Antibody Fv variants against a bacterial DUF7225 domain-containing protein

The target is a DUF7225 domain-containing protein from bacteria, with this sequence: MRVLDEIEEFTKSMPLNYEFSTSWFKNTLSKQYSRSTGSYIPSDYCYNRKNKGINYDKQPHYFLYLGRNRYRYVGKDYVYNGEVEENPRKSLGIL

The starting Fv, with its heavy (HC) and light (LC) chains each numbered sequentially, is: VH: QVQLQESGPGLVKPSETLSLTCTVSGFSVSGYFLHWVRQAPGKGLEWLGVIDDEGKPDYNTPFTSRLTISVDTSKNQFSLKLSSVTAADTAVYYCAREDFPSDIHWGQGTLVTVSS VL: EIVLTQSPDFQSVTPKEKVTITCRASQSSQLNVHWYQQKPDQSPKLLIKHVSELVSGIPSRFSGSGSGTDFTLTINSLEAEDAATYYCQQERDPLDTFGQGTKLEIK

This is the structural model for those sequences.
Amino acid sequence: MRVLDEIEEFTKSMPLNYEFSTSWFKNTLSKQYSRSTGSYIPSDYCYNRKNKGINYDKQPHYFLYLGRNRYRYVGKDYVYNGEVEENPRKSLGIL
Amino acid sequence: QVQLQESGPGLVKPSETLSLTCTVSGFSVSGYFLHWVRQAPGKGLEWLGVIDDEGKPDYNTPFTSRLTISVDTSKNQFSLKLSSVTAADTAVYYCAREDFPSDIHWGQGTLVTVSS
Amino acid sequence: EIVLTQSPDFQSVTPKEKVTITCRASQSSQLNVHWYQQKPDQSPKLLIKHVSELVSGIPSRFSGSGSGTDFTLTINSLEAEDAATYYCQQERDPLDTFGQGTKLEIK
């Protein structure tokens, strides 16, 4: 199962507007799907933030970046019309 | 109870390396964002850098060539090394832990004086 | 690098007055701004997180607002114990910056 499929499945159980940390996301998905924590990068799936090396237009979007170490689940049908900020750090995820 | 305590020499000679340790209790250093911040006497707060929940550091731009932040999970500590110090590096040094979602825990701070 | 410029640097104020401290960022981005209070010989204390969220245990006379490049800390009715230096901070992963500070004294 691809990381994208794991993320899609996992987000179906998340309460709308649930806020979470980077470490919670990585550790929770790593435990549930038995993949390394480095595979799970929440900023890869944000409406308002994109990582270098990620094709934003083809990526599913589930989250808002609210600041370092803070994200909110808003769902895949969220209407976002704001600016998309490029993450200054290089992406560490695997596609 | 979460606690952070800075330790290290109070006096460092110019051109030498300033070395500090933050010993933590009530939590494991792994899995948190951990910061170093300093304050020169009578001056404002200056952010030095962070080490993330996977042990990857990021440093404030003026310090990228001189600063190392690292974690030692076996001792439940994280540390700062600042090389080639001058009198301008005299400051109170704080370690701190980011708390999700709501706060930050600071150490008490330790004064380091750079003097001959 | 994002530079935060606070205004004023110093203010002498009378108890029960409204105090406004501003923080201006050198560039607009999705900034997450926090406010700290620091008294002499103490560690900084977080007052306001994420622009406008009051930290638990902080008196309701403190509030935060702002967007874009302009952010404000307001003390609605100043009390004597509010004499301190106040800092804004932004976090833009991975780098943080602090404003230069605003010192409030009681007149």
């Amino acid at each position: 199962m691809r990381v994208l499929d794991e993320i899609e499945e996992f987000t179906k159980s998340m309460p709308l507007n649930y806020e979470f940390s980077t470490s919670w996301f990585k550790n929770t998905l790593s435990k549930q799907y038995s993949r390394s924590t480095g595979s799970y990068i929440p900023s890869d799936y944000c409406y308002n933030r994109k990582n270098k090396g990620i094709n934003y237009d083809k990526q599913p979007h589930y989250f808002l970046y609210l600041g370092r170490n803070r994200y909110r689940y808003v769902g895949k049908d969220y209407v976002y019309n704001g600016e998309v900020e490029e993450n200054p750090r290089k992406s560490l995820g695997i596609l | 109870q979460v606690q952070l305590q800075e330790s290290g020499p109070g006096l460092v000679k110019p051109s030498e390396t300033l070395s500090l340790t933050c010993t933590v209790s009530g939590f494991s250093v792994s899995g948190y964002f951990l910061h170093w911040v300093r304050q020169a006497p009578g001056k404002g707060l200056e952010w030095l850098g962070v080490i993330d929940d996977e042990g990857k550091p990021d440093y404030n731009t003026p310090f990228t060539s001189r600063l190392t932040i690292s974690v030692d999970t076996s001792k439940n500590q994280f540390s700062l090394k600042l090389s080639s110090v001058t009198a301008a590096d005299t400051a109170v040094y704080y370690c701190a832990r980011e708390d999700f979602p709501s706060d930050i825990h600071w150490g008490q701070g330790t004064l380091v004086t750079v003097s001959s | 690098e994002i530079v935060l410029t606070q205004s004023p640097d110093f203010q002498s104020v009378t108890p029960k007055e409204k105090v406004t401290i501003t923080c201006r960022a050198s560039q607009s981005s999705q900034l997450n701004v926090h406010w700290y209070q620091q008294k002499p010989d103490q560690s900084p204390k977080l007052l306001i997180k994420h622009v406008s969220e009051l930290v638990s245990g902080i008196p309701s006379r403190f509030s935060g607002s702002g967007s874009g490049t302009d952010f404000t800390l307001t003390i609605n009715s100043l009390e004597a114990e509010d004499a301190a230096t106040y800092y804004c901070q932004q976090e833009r992963d991975p780098l943080d910056t602090f404003g230069q500070g605003t010192k409030l004294e009681i007149k």

All structures and binding outcomes described here come from computation, and none has been measured.

The first mutant combines HC F100R and LC R92E. In the starting design, HC F100 in CDR-H3 rests against target residues E19, F20, S21 and R70, while LC R92 in CDR-L3 forms a salt bridge with target E85. The pair is predicted to be severely damaging, and the Fv can no longer be placed reliably on the target. Arginine near target R70 and glutamate near target E85 could each cause repulsion, but their effects cannot be separated. The starting design remains the parent sequence.

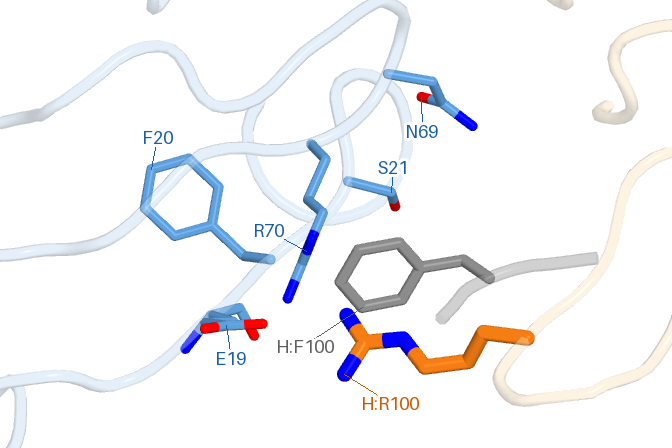
HC F100R overlaid on the parent pose near target E19, F20, S21, N69 and R70, with the old side chain gray, the new one orange and target residues blue. Here and below, any dashes link polar atoms that lie close in one sampled model; some don't hold up in repeat predictions, and the text doesn't count them.

The next mutant pairs HC F100R with LC E53W, replacing a CDR-L2 glutamate that is salt-bridged to target R70. This too is predicted to be severely damaging and is dropped. No dependable binding mode emerges. The shared arginine is the natural suspect, although losing the acid beside target R70 may contribute.

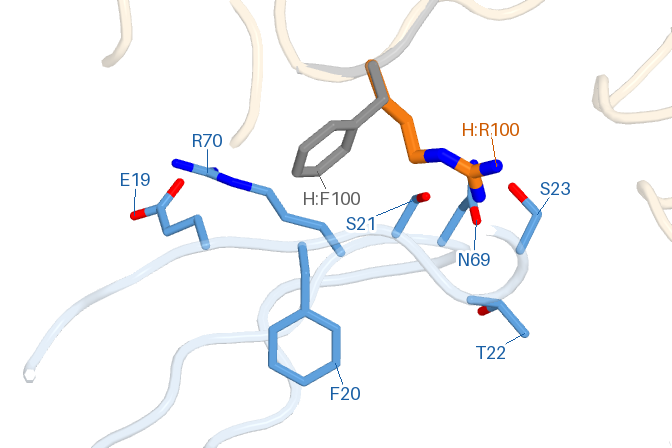
HC F100R overlaid on the parent pose, with target E19 through S23, N69 and R70.

LC D96E lengthens a CDR-L3 aspartate that pairs with target R68. The substitution is predicted to be damaging, so aspartate stays. The modelled complex becomes uncertain even though the charge is unchanged, which suggests that this salt bridge has little room for an extra methylene group.

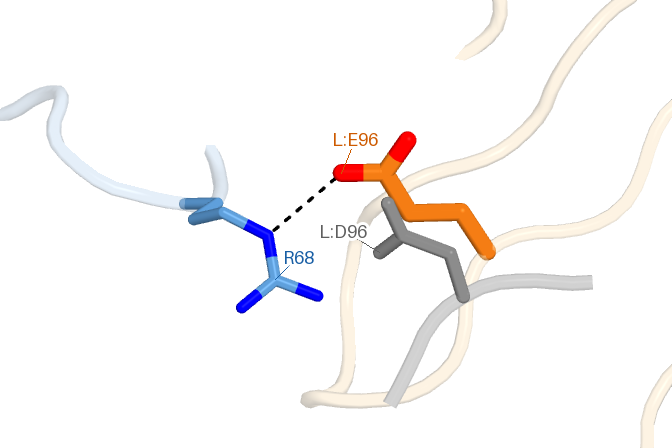
LC D96E beside target R68.

HC F33T and LC H50E come together. HC F33 in CDR-H1 lies against target R68 and N69, and LC H50 in CDR-L2 both touches and hydrogen bonds to target R70. The combination is predicted to be damaging and is not kept. Without a trustworthy pose, the contacts cannot show which substitution is responsible.

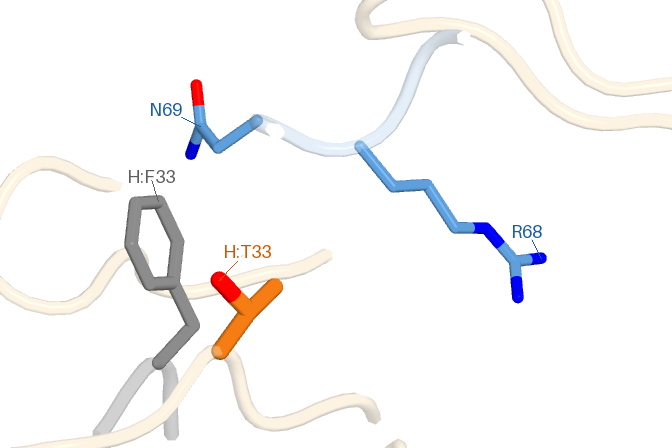
HC F33T with target R68 and N69.

HC F33N replaces the same ring at target R68 and N69, accompanied by LC S29H at a CDR-L1 position that only grazes target E85. This mutant is predicted to be advantageous and becomes the parent sequence. HC N33 stays against target R68 and hydrogen bonds to its backbone, while LC H29 remains peripheral. The pose shifts, bringing HC V50 and HC D52 against target R68 and giving HC D52 a hydrogen bond to target N69. In exchange, the salt bridges from HC E98 to target R68 and from LC E53 to target R70 disappear, as does the packing of LC H50 against target R70. A compact amide may let the heavy chain settle more closely around this target loop, though neither substitution is tested alone.

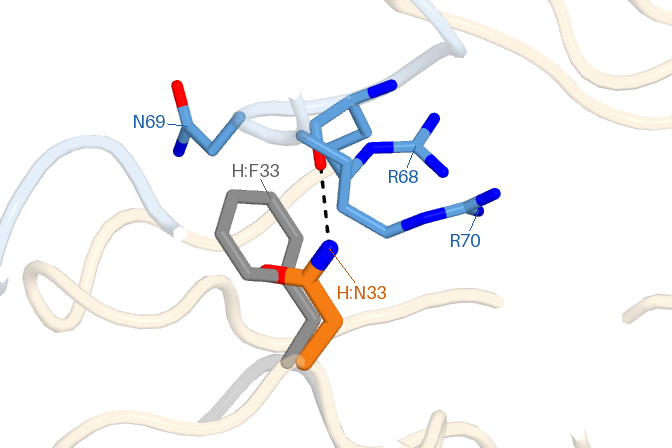
HC F33N with target R68, N69 and R70, the previous binder overlaid on the new pose.

LC K49Y changes a framework lysine in marginal contact with target E19. It is predicted to be damaging, and lysine is retained. The tyrosine finds no consistent partner. Elsewhere, HC D52 leaves target R68, and hydrogen bonds are lost from HC D53 to the target T22 backbone and from HC S102 to target E19. The lysine may help orient the Fv through attraction to that glutamate.

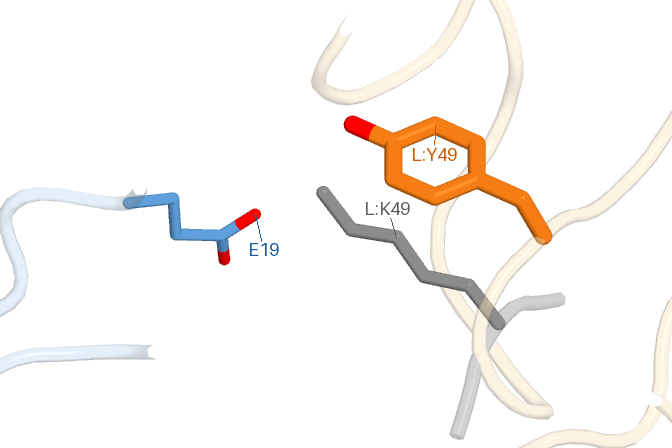
LC K49Y near target E19.

LC E53Q neutralizes a residue that now forms a salt bridge with target R72 but also sits near the like charge of target E19. The change is predicted to be tolerated, with no clear gain, so the parent sequence stands. Glutamine hydrogen bonds to target R72, and LC D93 gains hydrogen bonds to target Y65 and the R68 backbone, while HC D52 loses its packing against target R68. Weaker attraction and relieved repulsion may roughly cancel.

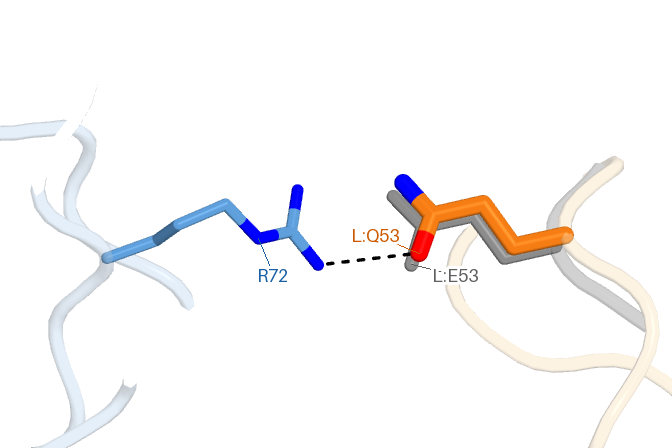
LC E53Q beside target R72.

HC S102G removes a CDR-H3 hydroxyl that hydrogen bonds to target E19 and R70, at a residue whose backbone also bonds to target E19. Glycine is predicted to be tolerated, performing about as well as serine, and is not adopted. It makes no lasting contact, HC F100 parts from target E19, and HC D52 loses its salt bridge to target R89. These interactions apparently add little net benefit here.

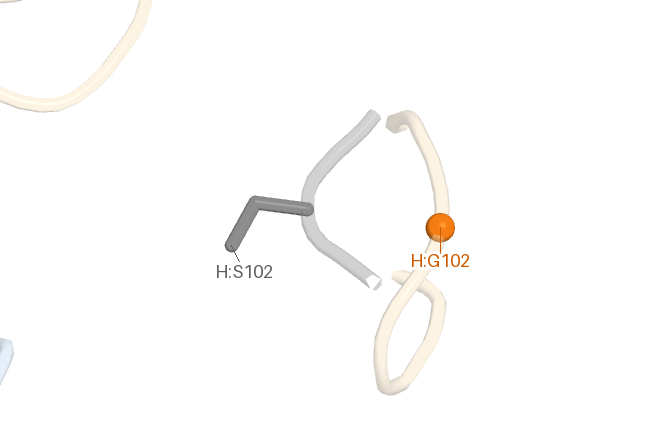
HC S102G, with the previous binder overlaid on the new pose and no target residue near enough to draw.

LC D93K reverses the charge of a CDR-L3 residue paired with target R89. The predicted effect is severely damaging, and the mutant is discarded. No reliable pose remains. The likely cause is repulsion, since the lysine would face a region containing target R49, R68 and R89.

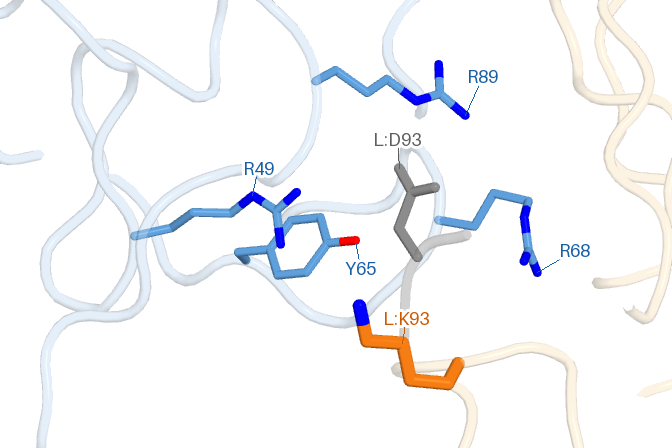
LC D93K overlaid on the parent pose among target R49, Y65, R68 and R89.

HC F100I is combined with LC Q30S. The phenylalanine covers target E19, F20, S21 and R70, while the CDR-L1 glutamine lies along target E83 and hydrogen bonds to its backbone. Together the substitutions are predicted to be advantageous, and both enter the parent sequence. Isoleucine keeps contact with target E19, F20 and R70, whereas the serine has no stable partner. LC S28 now hydrogen bonds to target E83, and LC N32 and LC H50 engage target L66. HC D52 gives up target R89, and HC D53 gives up target T22 and S23. Smaller side chains may allow a better fit of the light chain, but the credit belongs to the pair.

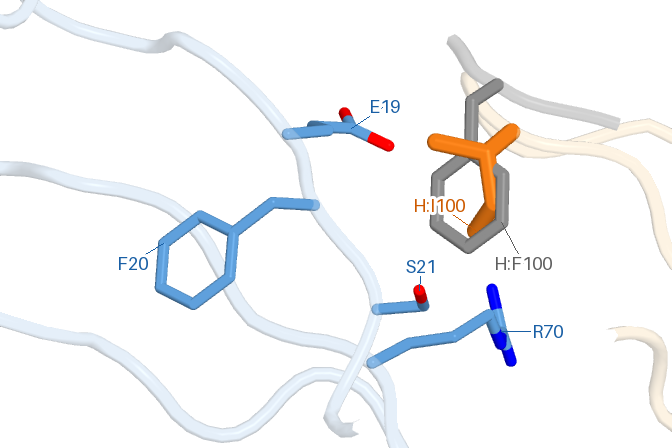
HC F100I with target E19, F20, S21 and R70.

HC E98Q removes the charge from a CDR-H3 residue now salt-bridged to target R70. This is predicted to be advantageous and is carried forward. Glutamine only brushes target R70, and HC S102 loses its hydrogen bond to that arginine, so the contacts do not explain the gain. One possibility is that an amide costs less than a carboxylate to withdraw from water.

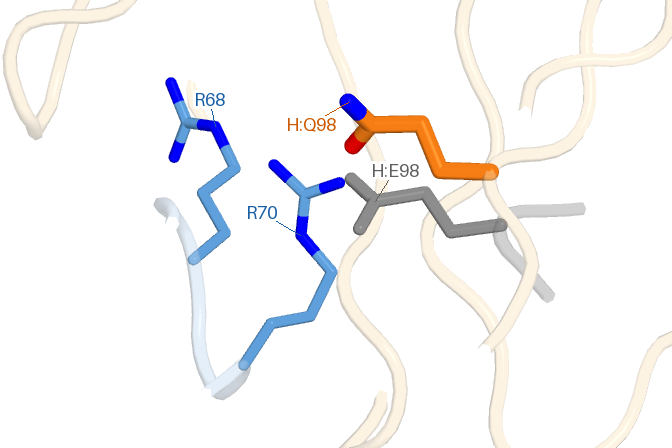
HC E98Q near target R68 and R70.

HC Q98I and HC S102R replace that lightly engaged glutamine and the serine hydrogen bonded to target E19. The mutant is predicted to be damaging, leaving the parent sequence unchanged. Isoleucine has equally slight contact with target R70, while the new arginine sits near that residue's positive charge. LC H50 loses its bond to the target L66 backbone, and LC D93 gains one to target Y65. Repulsion between the arginines is plausible, although a cost from isoleucine cannot be excluded.

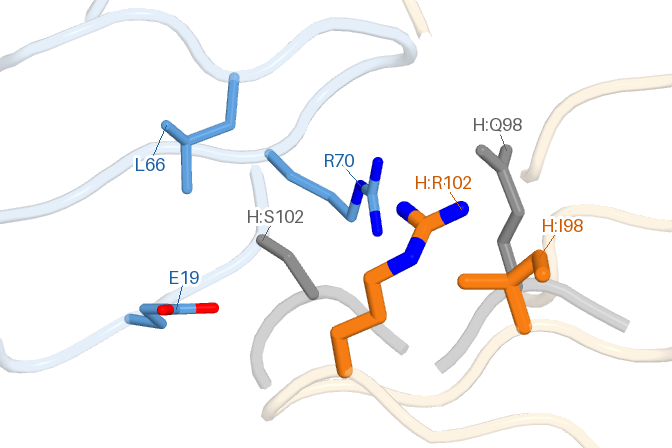
HC S102R and HC Q98I with target E19, L66 and R70.

LC N32R puts a long, basic side chain in CDR-L1 where asparagine rests against target L66. It is predicted to be damaging and is set aside. Arginine spreads over target Y65, L66 and G67 and forms a salt bridge with target E85, but it also approaches target R49. LC S28 loses target E83, and LC L31 loses target L64. Repulsion and disturbance of the neighboring loop residues seem to outweigh the added contacts.

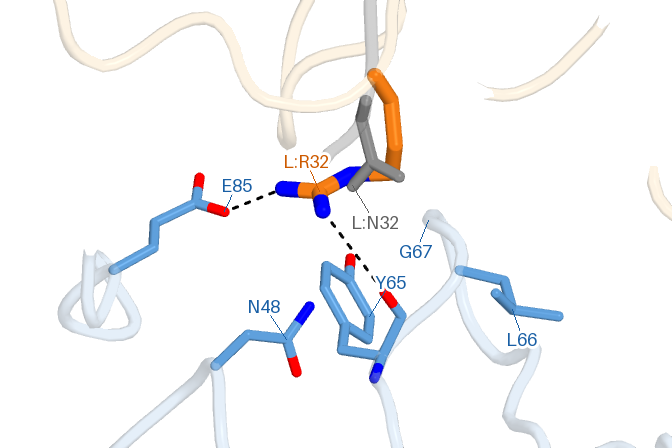
LC N32R among target N48, Y65, L66, G67 and E85.

LC N32Q changes the same contact with target L66, this time alongside LC P94D, at a CDR-L3 proline whose backbone hydrogen bonds to target R68. The prediction is again damaging, and neither is kept. Glutamine contacts target Y65 and L66 and bonds to the Y65 backbone, but aspartate scarcely reaches target R68. HC D53 and LC E91 gain hydrogen bonds, while LC D93 loses its salt bridge to target R89. Removing proline may loosen CDR-L3, or the longer amide may fit poorly.

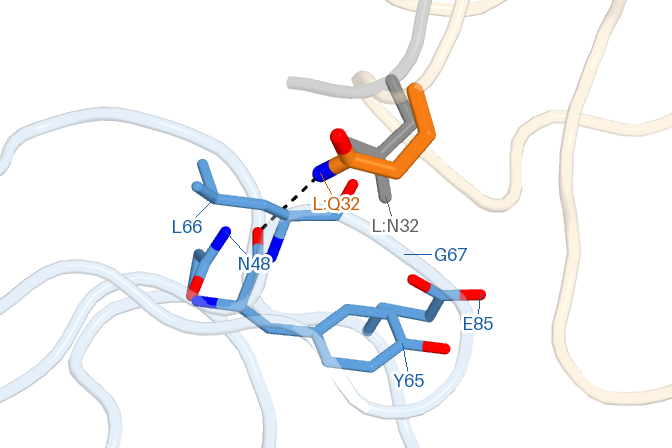
LC N32Q among target N48, Y65, L66, G67 and E85.

HC I100S places a small polar residue where isoleucine currently meets target E19, F20, S21 and R70. Serine is predicted to be damaging, so isoleucine stays. Only glancing contact with the patch remains, and LC S28 loses its hydrogen bond to target E83. The position appears to need enough nonpolar bulk to cover this strand surface.

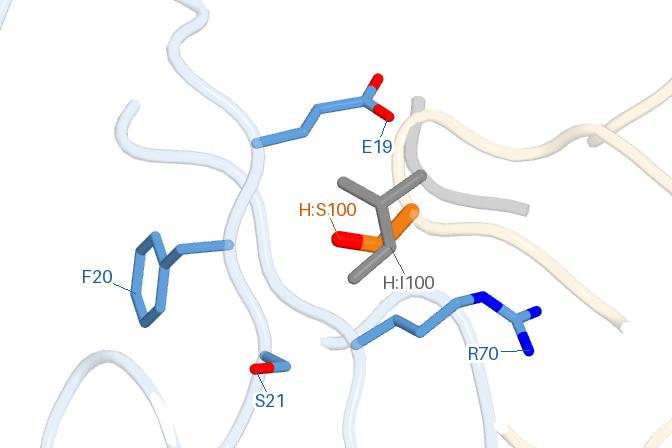
HC I100S with target E19, F20, S21 and R70.

HC N33L and LC N32P replace, respectively, the asparagine bonded to the target R68 backbone and the one touching target L66. This combination is predicted to be severely damaging and is rejected. Leucine lies against target R68 and R70 but cannot supply the hydrogen bond, and proline holds no steady contact. LC L31 moves from target L64 to target Y65, L66 and G67, HC D53 loses its packing against target N69, and LC H50 loses its bond to the target L66 backbone. Both the missing amide and a distorted CDR-L1 could contribute.

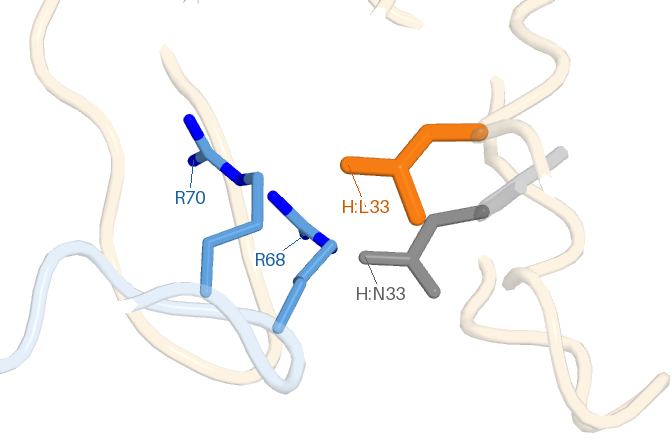
HC N33L beside target R68 and R70.

HC P101S changes a CDR-H3 proline that just skims target E19. The substitution is predicted to be advantageous and joins the parent sequence. Serine is no more engaged than proline, but HC S102 regains its hydrogen bond to target R70 and LC D93 settles against target R89. HC I100 withdraws from target S21 and R70, and LC H50 loses its bond to the target L66 backbone. The benefit is probably indirect, perhaps from greater freedom in the loop backbone.

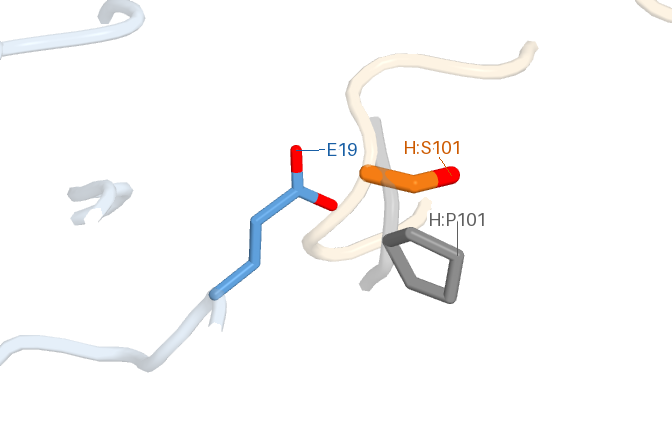
HC P101S near target E19.

LC D93W replaces an aspartate that now forms salt bridges with target R49 and R89 and lies against target P88 and R89. Tryptophan is predicted to be tolerated, making little difference, and aspartate is retained. The indole rests against target R68, P88 and R89, while HC D58 loses its salt bridge to target R89. Broad aromatic contact may compensate for the lost charge pairing, which suggests that lysine suffers here from more than the removal of an acid.

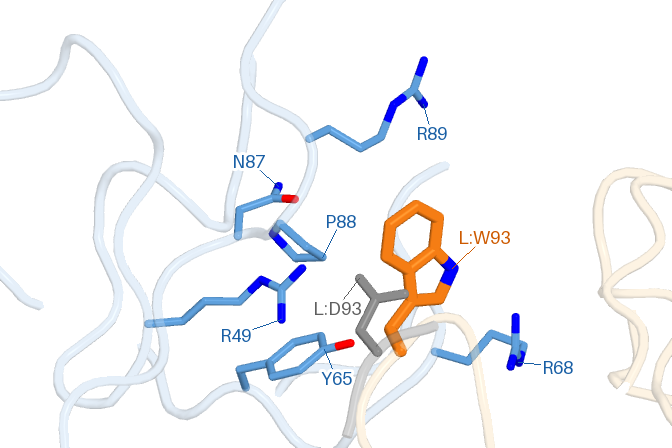
LC D93W among target R49, Y65, R68, N87, P88 and R89.

The best design overall carries HC F33N, E98Q, F100I and P101S with LC S29H and Q30S, and is predicted to bind far better than the starting Fv. Its sequence is: VH: QVQLQESGPGLVKPSETLSLTCTVSGFSVSGYNLHWVRQAPGKGLEWLGVIDDEGKPDYNTPFTSRLTISVDTSKNQFSLKLSSVTAADTAVYYCARQDISSDIHWGQGTLVTVSS VL: EIVLTQSPDFQSVTPKEKVTITCRASQSHSLNVHWYQQKPDQSPKLLIKHVSELVSGIPSRFSGSGSGTDFTLTINSLEAEDAATYYCQQERDPLDTFGQGTKLEIK

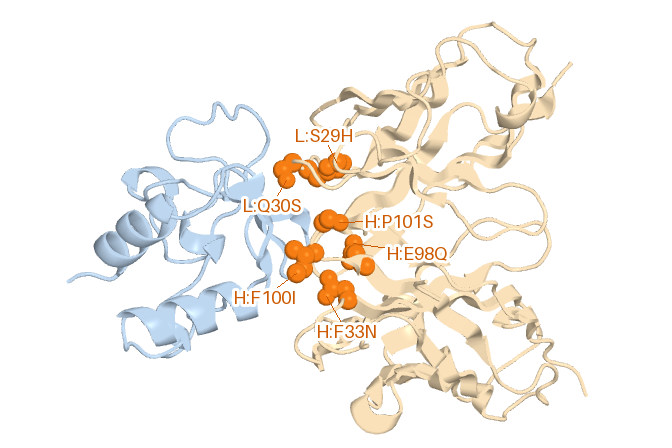
The final complex, with the target pale blue, the binder pale orange and side chains that differ from the start shown as orange spheres.

The predictions favor a binder that meets this target's arginines with acidic and neutral polar side chains. Target R68 is central: HC N33 bonds to its backbone, HC V50 and HC D52 lie against it, the LC P94 backbone hydrogen bonds to it, and HC D58 and LC D96 pair with its charge. Aspartate is preferred over glutamate at LC 96, while the case for asparagine at HC 33 rests on paired substitutions. LC D93 serves target R49 and R89, LC E91 serves target R70, and LC E53 serves target R72. An acid is not always needed, since tryptophan at LC 93 and glutamine at LC 53 do about as well, and glutamine does better than glutamate at HC 98.

Around that core, the predictions favor a hydrophobic residue at HC 100 against target E19 and F20, serine over proline at HC 101, and lysine over tyrosine at LC 49. In the best model, small polar residues at LC 28 and LC 30 meet target N48, E83 and E85, and LC L31 covers target L64 and Y80. The changes to avoid are a positive charge at LC 93 or LC 32 and a small polar residue at HC 100. Arginine at HC 100 or HC 102 and proline at LC 32 also look unfavorable, though each is seen only alongside another substitution.